# A helical minibinder against a DUF86 domain-containing protein

The target is a DUF86 domain-containing protein, and the starting design is a 65-residue minibinder. All structures and effects described here are model predictions, untested by experiment.

Target sequence: MSSEGLQGYLDRMHEAASDVSKFIEGMEKDAFLKDVIMQRAIGMSLLMVGEVATRIIEVYPEFVEEHSELQWRQIRGMRNRIAHGYFDIDLGLVWDTAKKAIPDLLDKLYLIRHWQAEGE

Starting design: SIDFENMTPEELEKLLDEAFEAYMKALEDDDDDDDDDDDKKKKKAALQILLYSAFDQLMYLRARA

Predicted structure:
């Protein structure tokens, strides 16, 4: 039973999370802290992940309950912290999220998408 | 309308600075209690598309250099 609306949101979240990985690949933390453009690219991609996650929480609350492994509240909280810190962005949080949390999110999104495809 | 492929890295960086500031301002002005403003959502979405396209092009140019 396909939910193109939900699948569309999951695809958009995957795209934004993949962009984080693309932008940060091969980057050292010291280089990140000196590169304002990359800070903004990664920060915006994290905001997009959080915005899509917030929409999924609003529209598909039963799916969110079924997939608590995605840590929905933490993703929404990350978006809020970045958005509210516009002039004082916590670069350590951005870096840690991009290097640690995003790879885990991508793995979990892959499993959900793979599981749904097998249910055919 | 914007031709990212013909922009220099310097032009892209300037565009990114301006668009990113506008995007963050749009997020700050979005005090969530009144989230039915379609013009704000359209502006935010347009800025997201612009930023994404400009970042992709700049990263492509950096990889070529």
């Amino acid at each position: 039973m396909s939910s193109e609306g939900l699948q569309g949101y999951l695809d958009r979240m995957h795209e934004a999370a993949s962009d984080v990985s693309k932008f940060i690949e091969g980057m050292e933390k010291d280089a990140f802290l000196k590169d304002v453009i990359m800070q903004r690219a990664i920060g915006m991609s994290l905001l997009m992940v959080g915005e899509v996650a917030t929409r999924i929480i609003e529209v598909y609350p039963e799916f969110v309950e079924e997939h608590s492994e995605l840590q929905w509240r933490q993703i929404r909280g990350m978006r809020n912290r970045i958005a509210h810190g516009y002039f004082d962005i916590d670069l350590g949080l951005v870096w840690d999220t991009a290097k640690k949390a995003i790879p885990d999110l991508l793995d979990k999104l892959y499993l959900i998408r793979h599981w749904q495809a097998e249910g055919e | 309308s914007i031709d990212f492929e013909n922009m220099t890295p310097e032009e892209l960086e300037k565009l990114l600075d301006e668009a990113f500031e506008a995007y963050m301002k749009a997020l700050e002005d979005d005090d969530d209690d009144d989230d039915d403003d379609d013009d704000k959502k359209k502006k935010k979405a347009a800025l997201q598309i612009l930023l994404y396209s400009a970042f992709d092009q700049l990263m492509y140019l950096r990889a070529r250099a």

The binder lays two helices, joined by an acidic loop, against a mostly helical surface. Helix 1 runs from target I37 and R40 toward L47, A83 and Y86. Helix 2 covers target F23, I37, M38, A41 and M44, with salt bridges at either end. Each new design is compared with the working design, the best so far.

## The loop end of helix 1

Incorporating L27A is predicted to leave affinity about the same. The leucine rests on target L47, whereas alanine only grazes L47, E51 and R79. Binder Y23 picks up contact with L47, which may compensate. The working design keeps leucine.

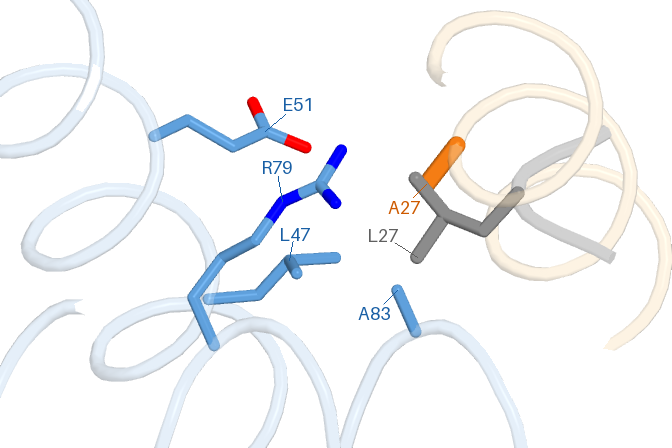
L27A beside target L47, E51, R79 and A83, with the old side chain gray, the new one orange and target residues blue. These views use one predicted model apiece and draw its polar contacts as dashes; only those that persist from model to model count as bonds in the text.

Computationally, the binder carrying M24Q binds less well than the working design. Methionine lies against target L47, A83 and Y86, and with glutamine the model finds no reliable pose. A polar amide probably suits this nonpolar patch poorly, and methionine stays.

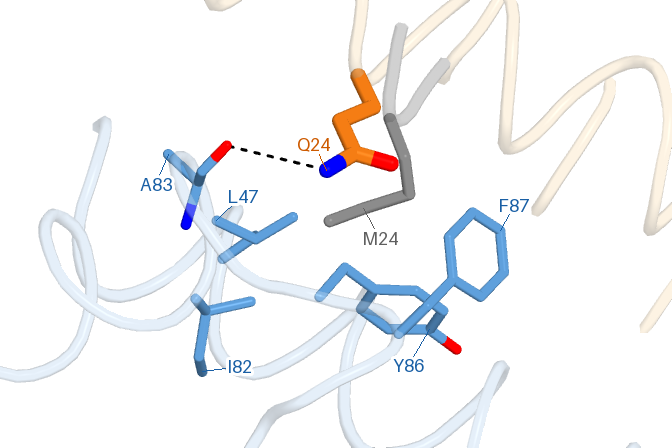
M24Q beside target L47, I82, A83, Y86 and F87.

## Helix 2 and the loop

In a word, the prediction for A54V is better. Neither residue at this helix 2 position touches the target consistently, so direct contact does not explain the gain. Valine may adjust packing within the binder, as Q48 gains target M48 while F55 loses target I37. A54V is carried forward.

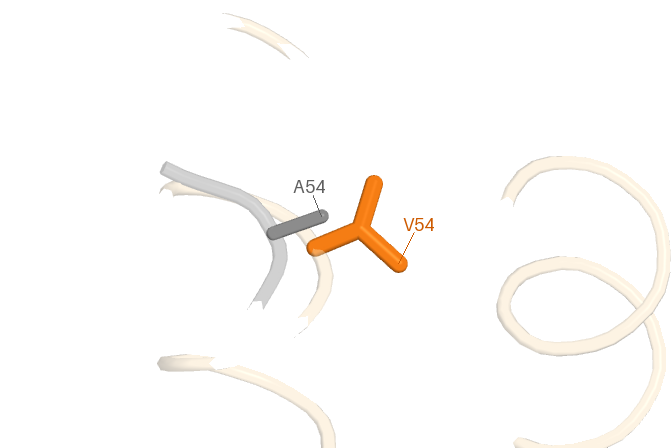
A54V, with no target residue close enough to be drawn.

Incorporating D30E, K44E, Q48R and L51P is expected to reduce affinity sharply. Binder K44 and Q48 had formed a salt bridge and a hydrogen bond with target E51, loop residue D30 lay near that same acid, and binder L51 touched target M44. No dependable pose remains. Proline within a helix is a plausible culprit, though the effects cannot be separated, and none of the four is kept.

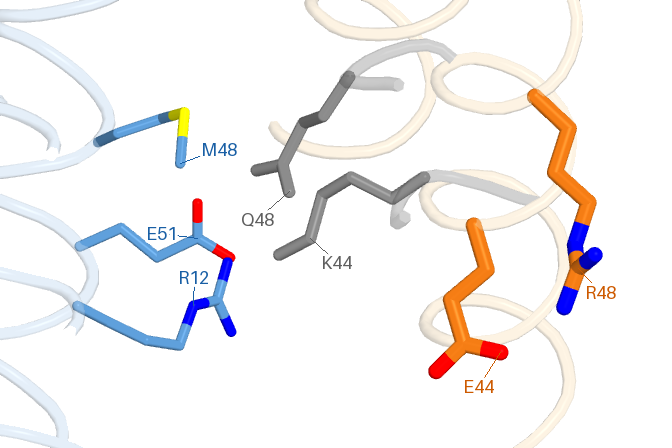
Q48R and K44E laid onto the earlier design's pose, near target R12, M48 and E51.

Computationally, the binder carrying L27V, D31G, F55Y and M59E binds far less well, and its placement becomes uncertain. Previously, L27 and loop residue D31 met target R79, F55 covered target R40, A41 and M44, and M59 touched target M38. Losing the D31 salt bridge or bringing polar groups onto nonpolar surface could each hurt. The set is dropped.

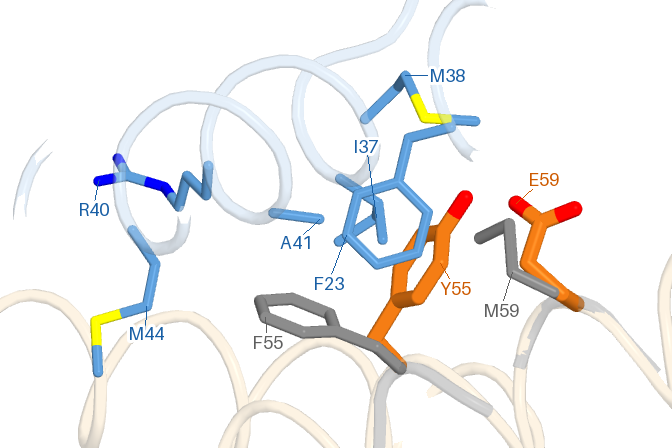
F55Y and M59E among target F23, I37, M38, R40, A41 and M44.

## Both helices around target R40 and M44

The one-word forecast for D17N with L51V is better. On helix 1, asparagine replaces the salt bridge to target R40 with a hydrogen bond and packing, while on helix 2 valine preserves the contact with target M44. Binder L16, F20 and Y23 gain contacts as F55 and M59 lose some, suggesting a small shift in seating. Both substitutions are kept, with the credit unresolved.

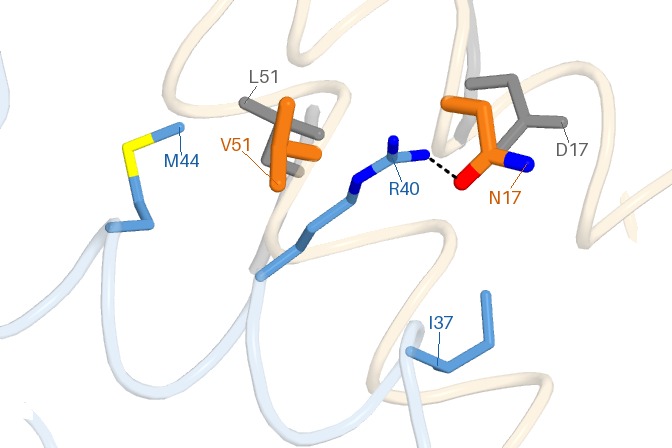
D17N and L51V beside target I37, R40 and M44.

Incorporating L16E and F55M is predicted to lower affinity greatly. L16 had leaned on target I37 and R40, and F55 on target F23, I37, M38 and A41. The new design has no credible pose, perhaps because it puts a charge beside I37 and removes a broad aromatic ring. Neither change is kept.

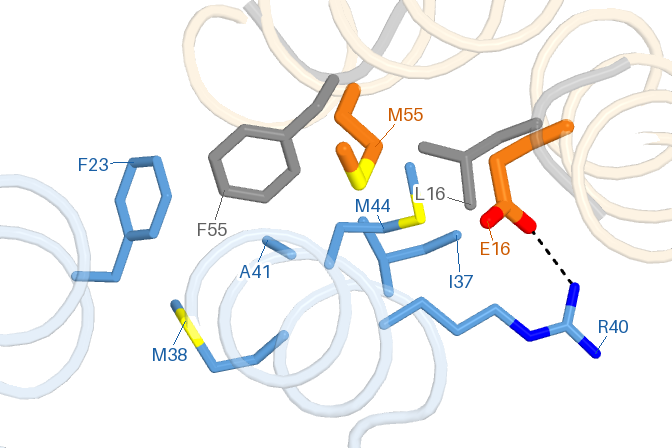
F55M and L16E near target F23, I37, M38, R40, A41 and M44.

In the model, the binder carrying N17D and Q48M compares very unfavorably with the working design. It gives up the amide that hydrogen-bonds to target R40 and the glutamine lying against target M44 and M48. Methionine might seem suited to those neighbors, but no reliable pose emerges, and the contacts do not reveal why. Both are discarded.

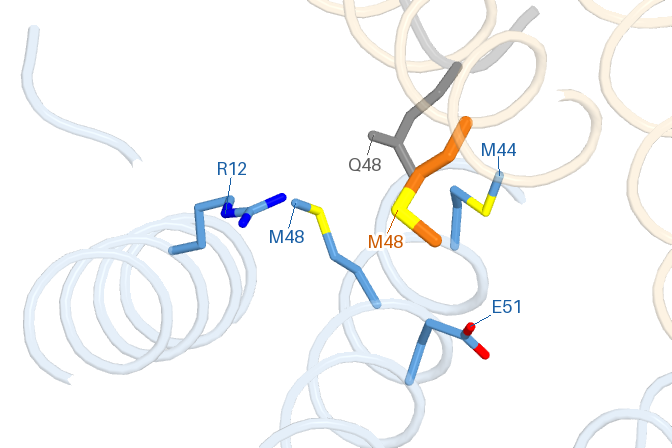
Q48M near target R12, M44, M48 and E51.

## The acidic edge at target E51

Summed up briefly, the prediction for K44E alone is far worse. By now this helix 2 lysine only brushes target E51, and glutamate makes no lasting contact. Charge repulsion may contribute in this setting, but so faint a contact hardly explains so large a loss. The working design is unchanged.

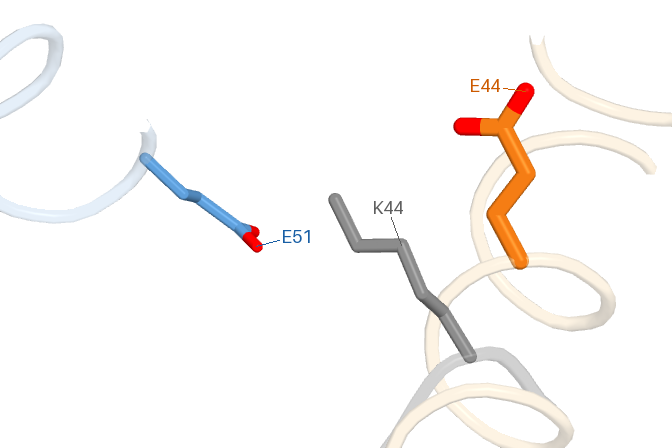
K44E near target E51.

## The nonpolar face and its rim

Incorporating L16F, F20Y, Y52I and R62V is expected to weaken binding severely, and the model cannot place the binder with confidence. On helix 1, L16 had contacted target I37 and R40, and F20 target R40, M44 and Y86. On helix 2, the new side chains cannot reproduce Y52's hydrogen bonds to target S45 or R62's salt bridge to target D35. Those losses or the added bulk on helix 1 could be responsible, and all four are dropped.

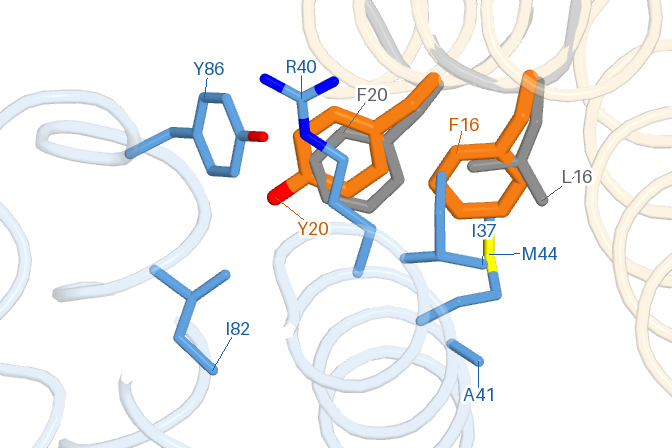
F20Y and L16F laid onto the earlier design's pose, near target I37, R40, A41, M44, I82 and Y86.

Computationally, the binder carrying N17Q and E21R binds much less well. The longer glutamine still touches target R40 but loses the hydrogen bond. Arginine, one helical turn along, settles against target F87, which glutamate had only skimmed. The missing bond or a positive charge near R40 may be the cost, and neither substitution is retained.

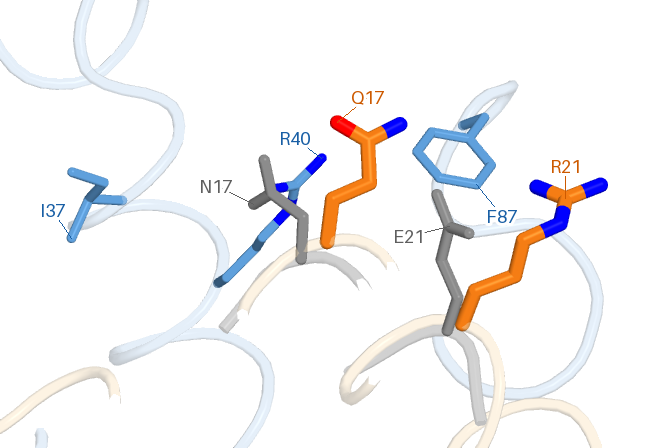
N17Q and E21R beside target I37, R40 and F87.

In a word, L16M is predicted to be better. Methionine keeps leucine's contacts with target I37 and R40 and also reaches A41, while binder Y52 gains target F23. A flexible, unbranched side chain probably fits this spot more fully. L16M joins the working design.

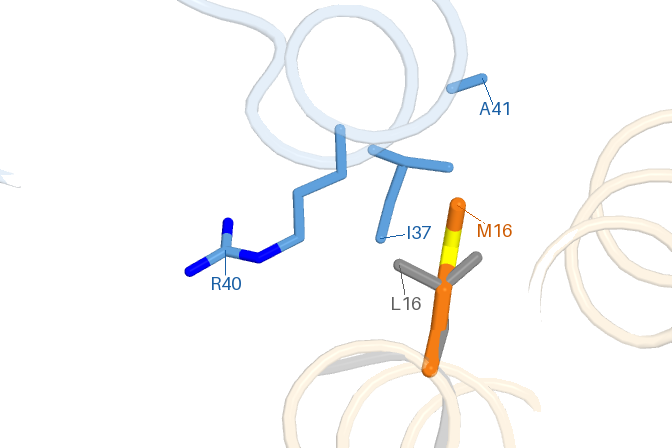
L16M against target I37, R40 and A41.

Incorporating E13L, F20I, M24I and K44E is predicted to boost affinity. Along helix 1, position 13 moves from target I37 to V36, position 20 trades target M44 for Y86 while holding R40, and position 24 keeps target L47, A83 and Y86 but loses I82. Binder N17 gains target F87, D30 forms a salt bridge with target R55, and M16 leaves target I37.

Position 44 has no stable contact before or after. Since K44E alone was strongly unfavorable, its effect may depend on context or be outweighed here. All four are carried forward, with none individually credited.

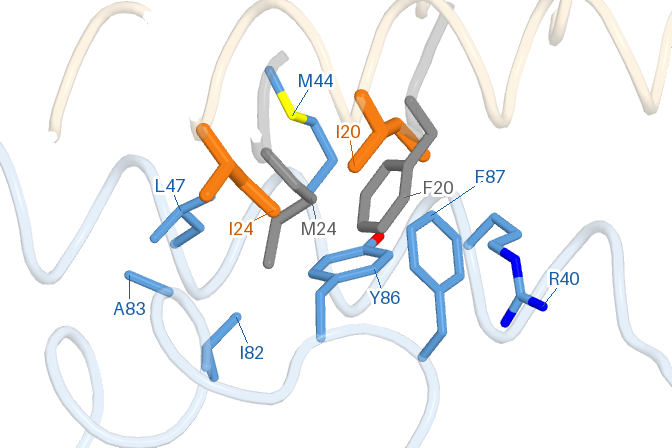
M24I and F20I beside target R40, M44, L47, A83 and Y86.

## Helix 2 beside target I37

Computationally, the binder carrying K40E and L58F binds less well than the working design. Binder position 40 makes no sustained contact with either charge, and phenylalanine touches target I37 just as leucine does. The contacts offer no clear cause, and the pair is not adopted.

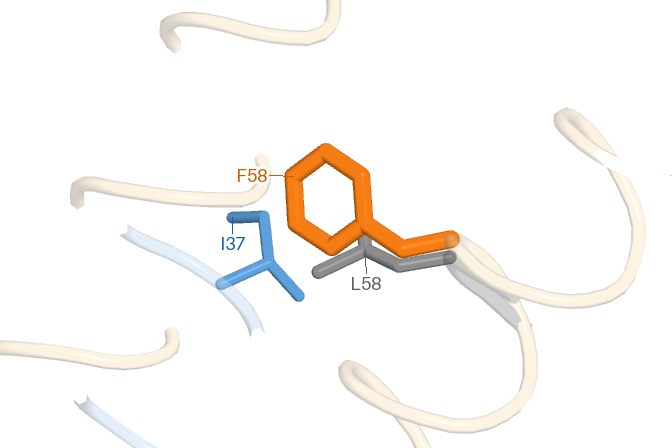
L58F beside target I37.

The one-word forecast for N17D with L58F is worse. Aspartate restores the salt bridge to target R40 but loses target F87, while position 58 stays on target I37. Binder L27's contact with target L47 and D30's bridge to target R55 also disappear. The new ion pair evidently does not rescue this combination, which is dropped.

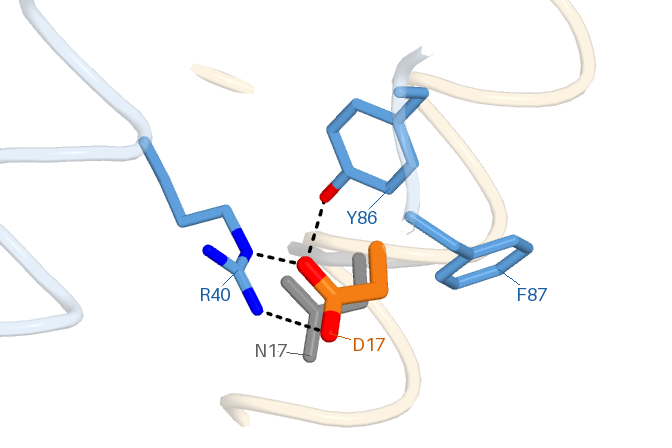
N17D near target R40, Y86 and F87.

Incorporating L58F alone is expected to reduce affinity. The ring finds no partner beyond target I37, and the bridge from binder D30 to target R55 is lost. Its bulk may disturb how the binder sits. This could account for the two preceding results without implicating K40E or N17D. Leucine stays.

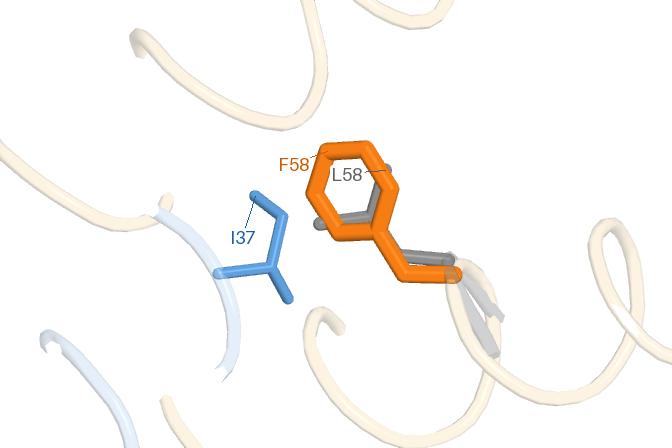
L58F against target I37.

## The resulting interface

The best design overall carries E13L, L16M, D17N, F20I, M24I, K44E, L51V and A54V. It is predicted to bind far better than the starting design, with a confidently modelled interface.

Final design: SIDFENMTPEELLKLMNEAIEAYIKALEDDDDDDDDDDDKKKKEAALQILVYSVFDQLMYLRARA

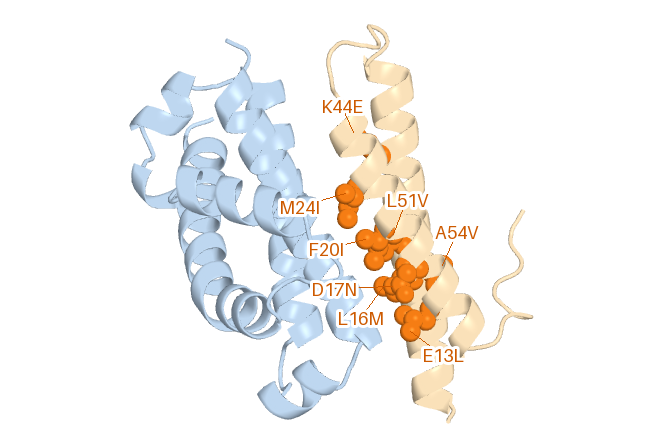
The final complex, with the target pale blue, the binder pale orange and side chains that differ from the start as orange spheres.

The predictions favor a largely nonpolar face across both helices. On helix 1, that means flexible methionine at 16 against target R40 and A41, and a hydrophobic residue at 24 against target L47, A83 and Y86. L13 and I20 extend this face, though their support comes from a combined change, and position 27 tolerates alanine. On helix 2, binder Y52 and F55 supply aromatic cover around target F23, Q48 and V51 meet target M44, and leucine at 58 suits target I37. Valine is favored at 54, away from direct contact.

The favored design also pairs binder N17 with target R40, Y52 with target S45, R62 with target D35 and D30 with target R55, although no single substitution tests these polar links. The clearest things to avoid are glutamine at 24 and phenylalanine at 58. The predictions also counsel caution with charge reversal at 44, proline within helix 2, and acids in place of nonpolar contact residues.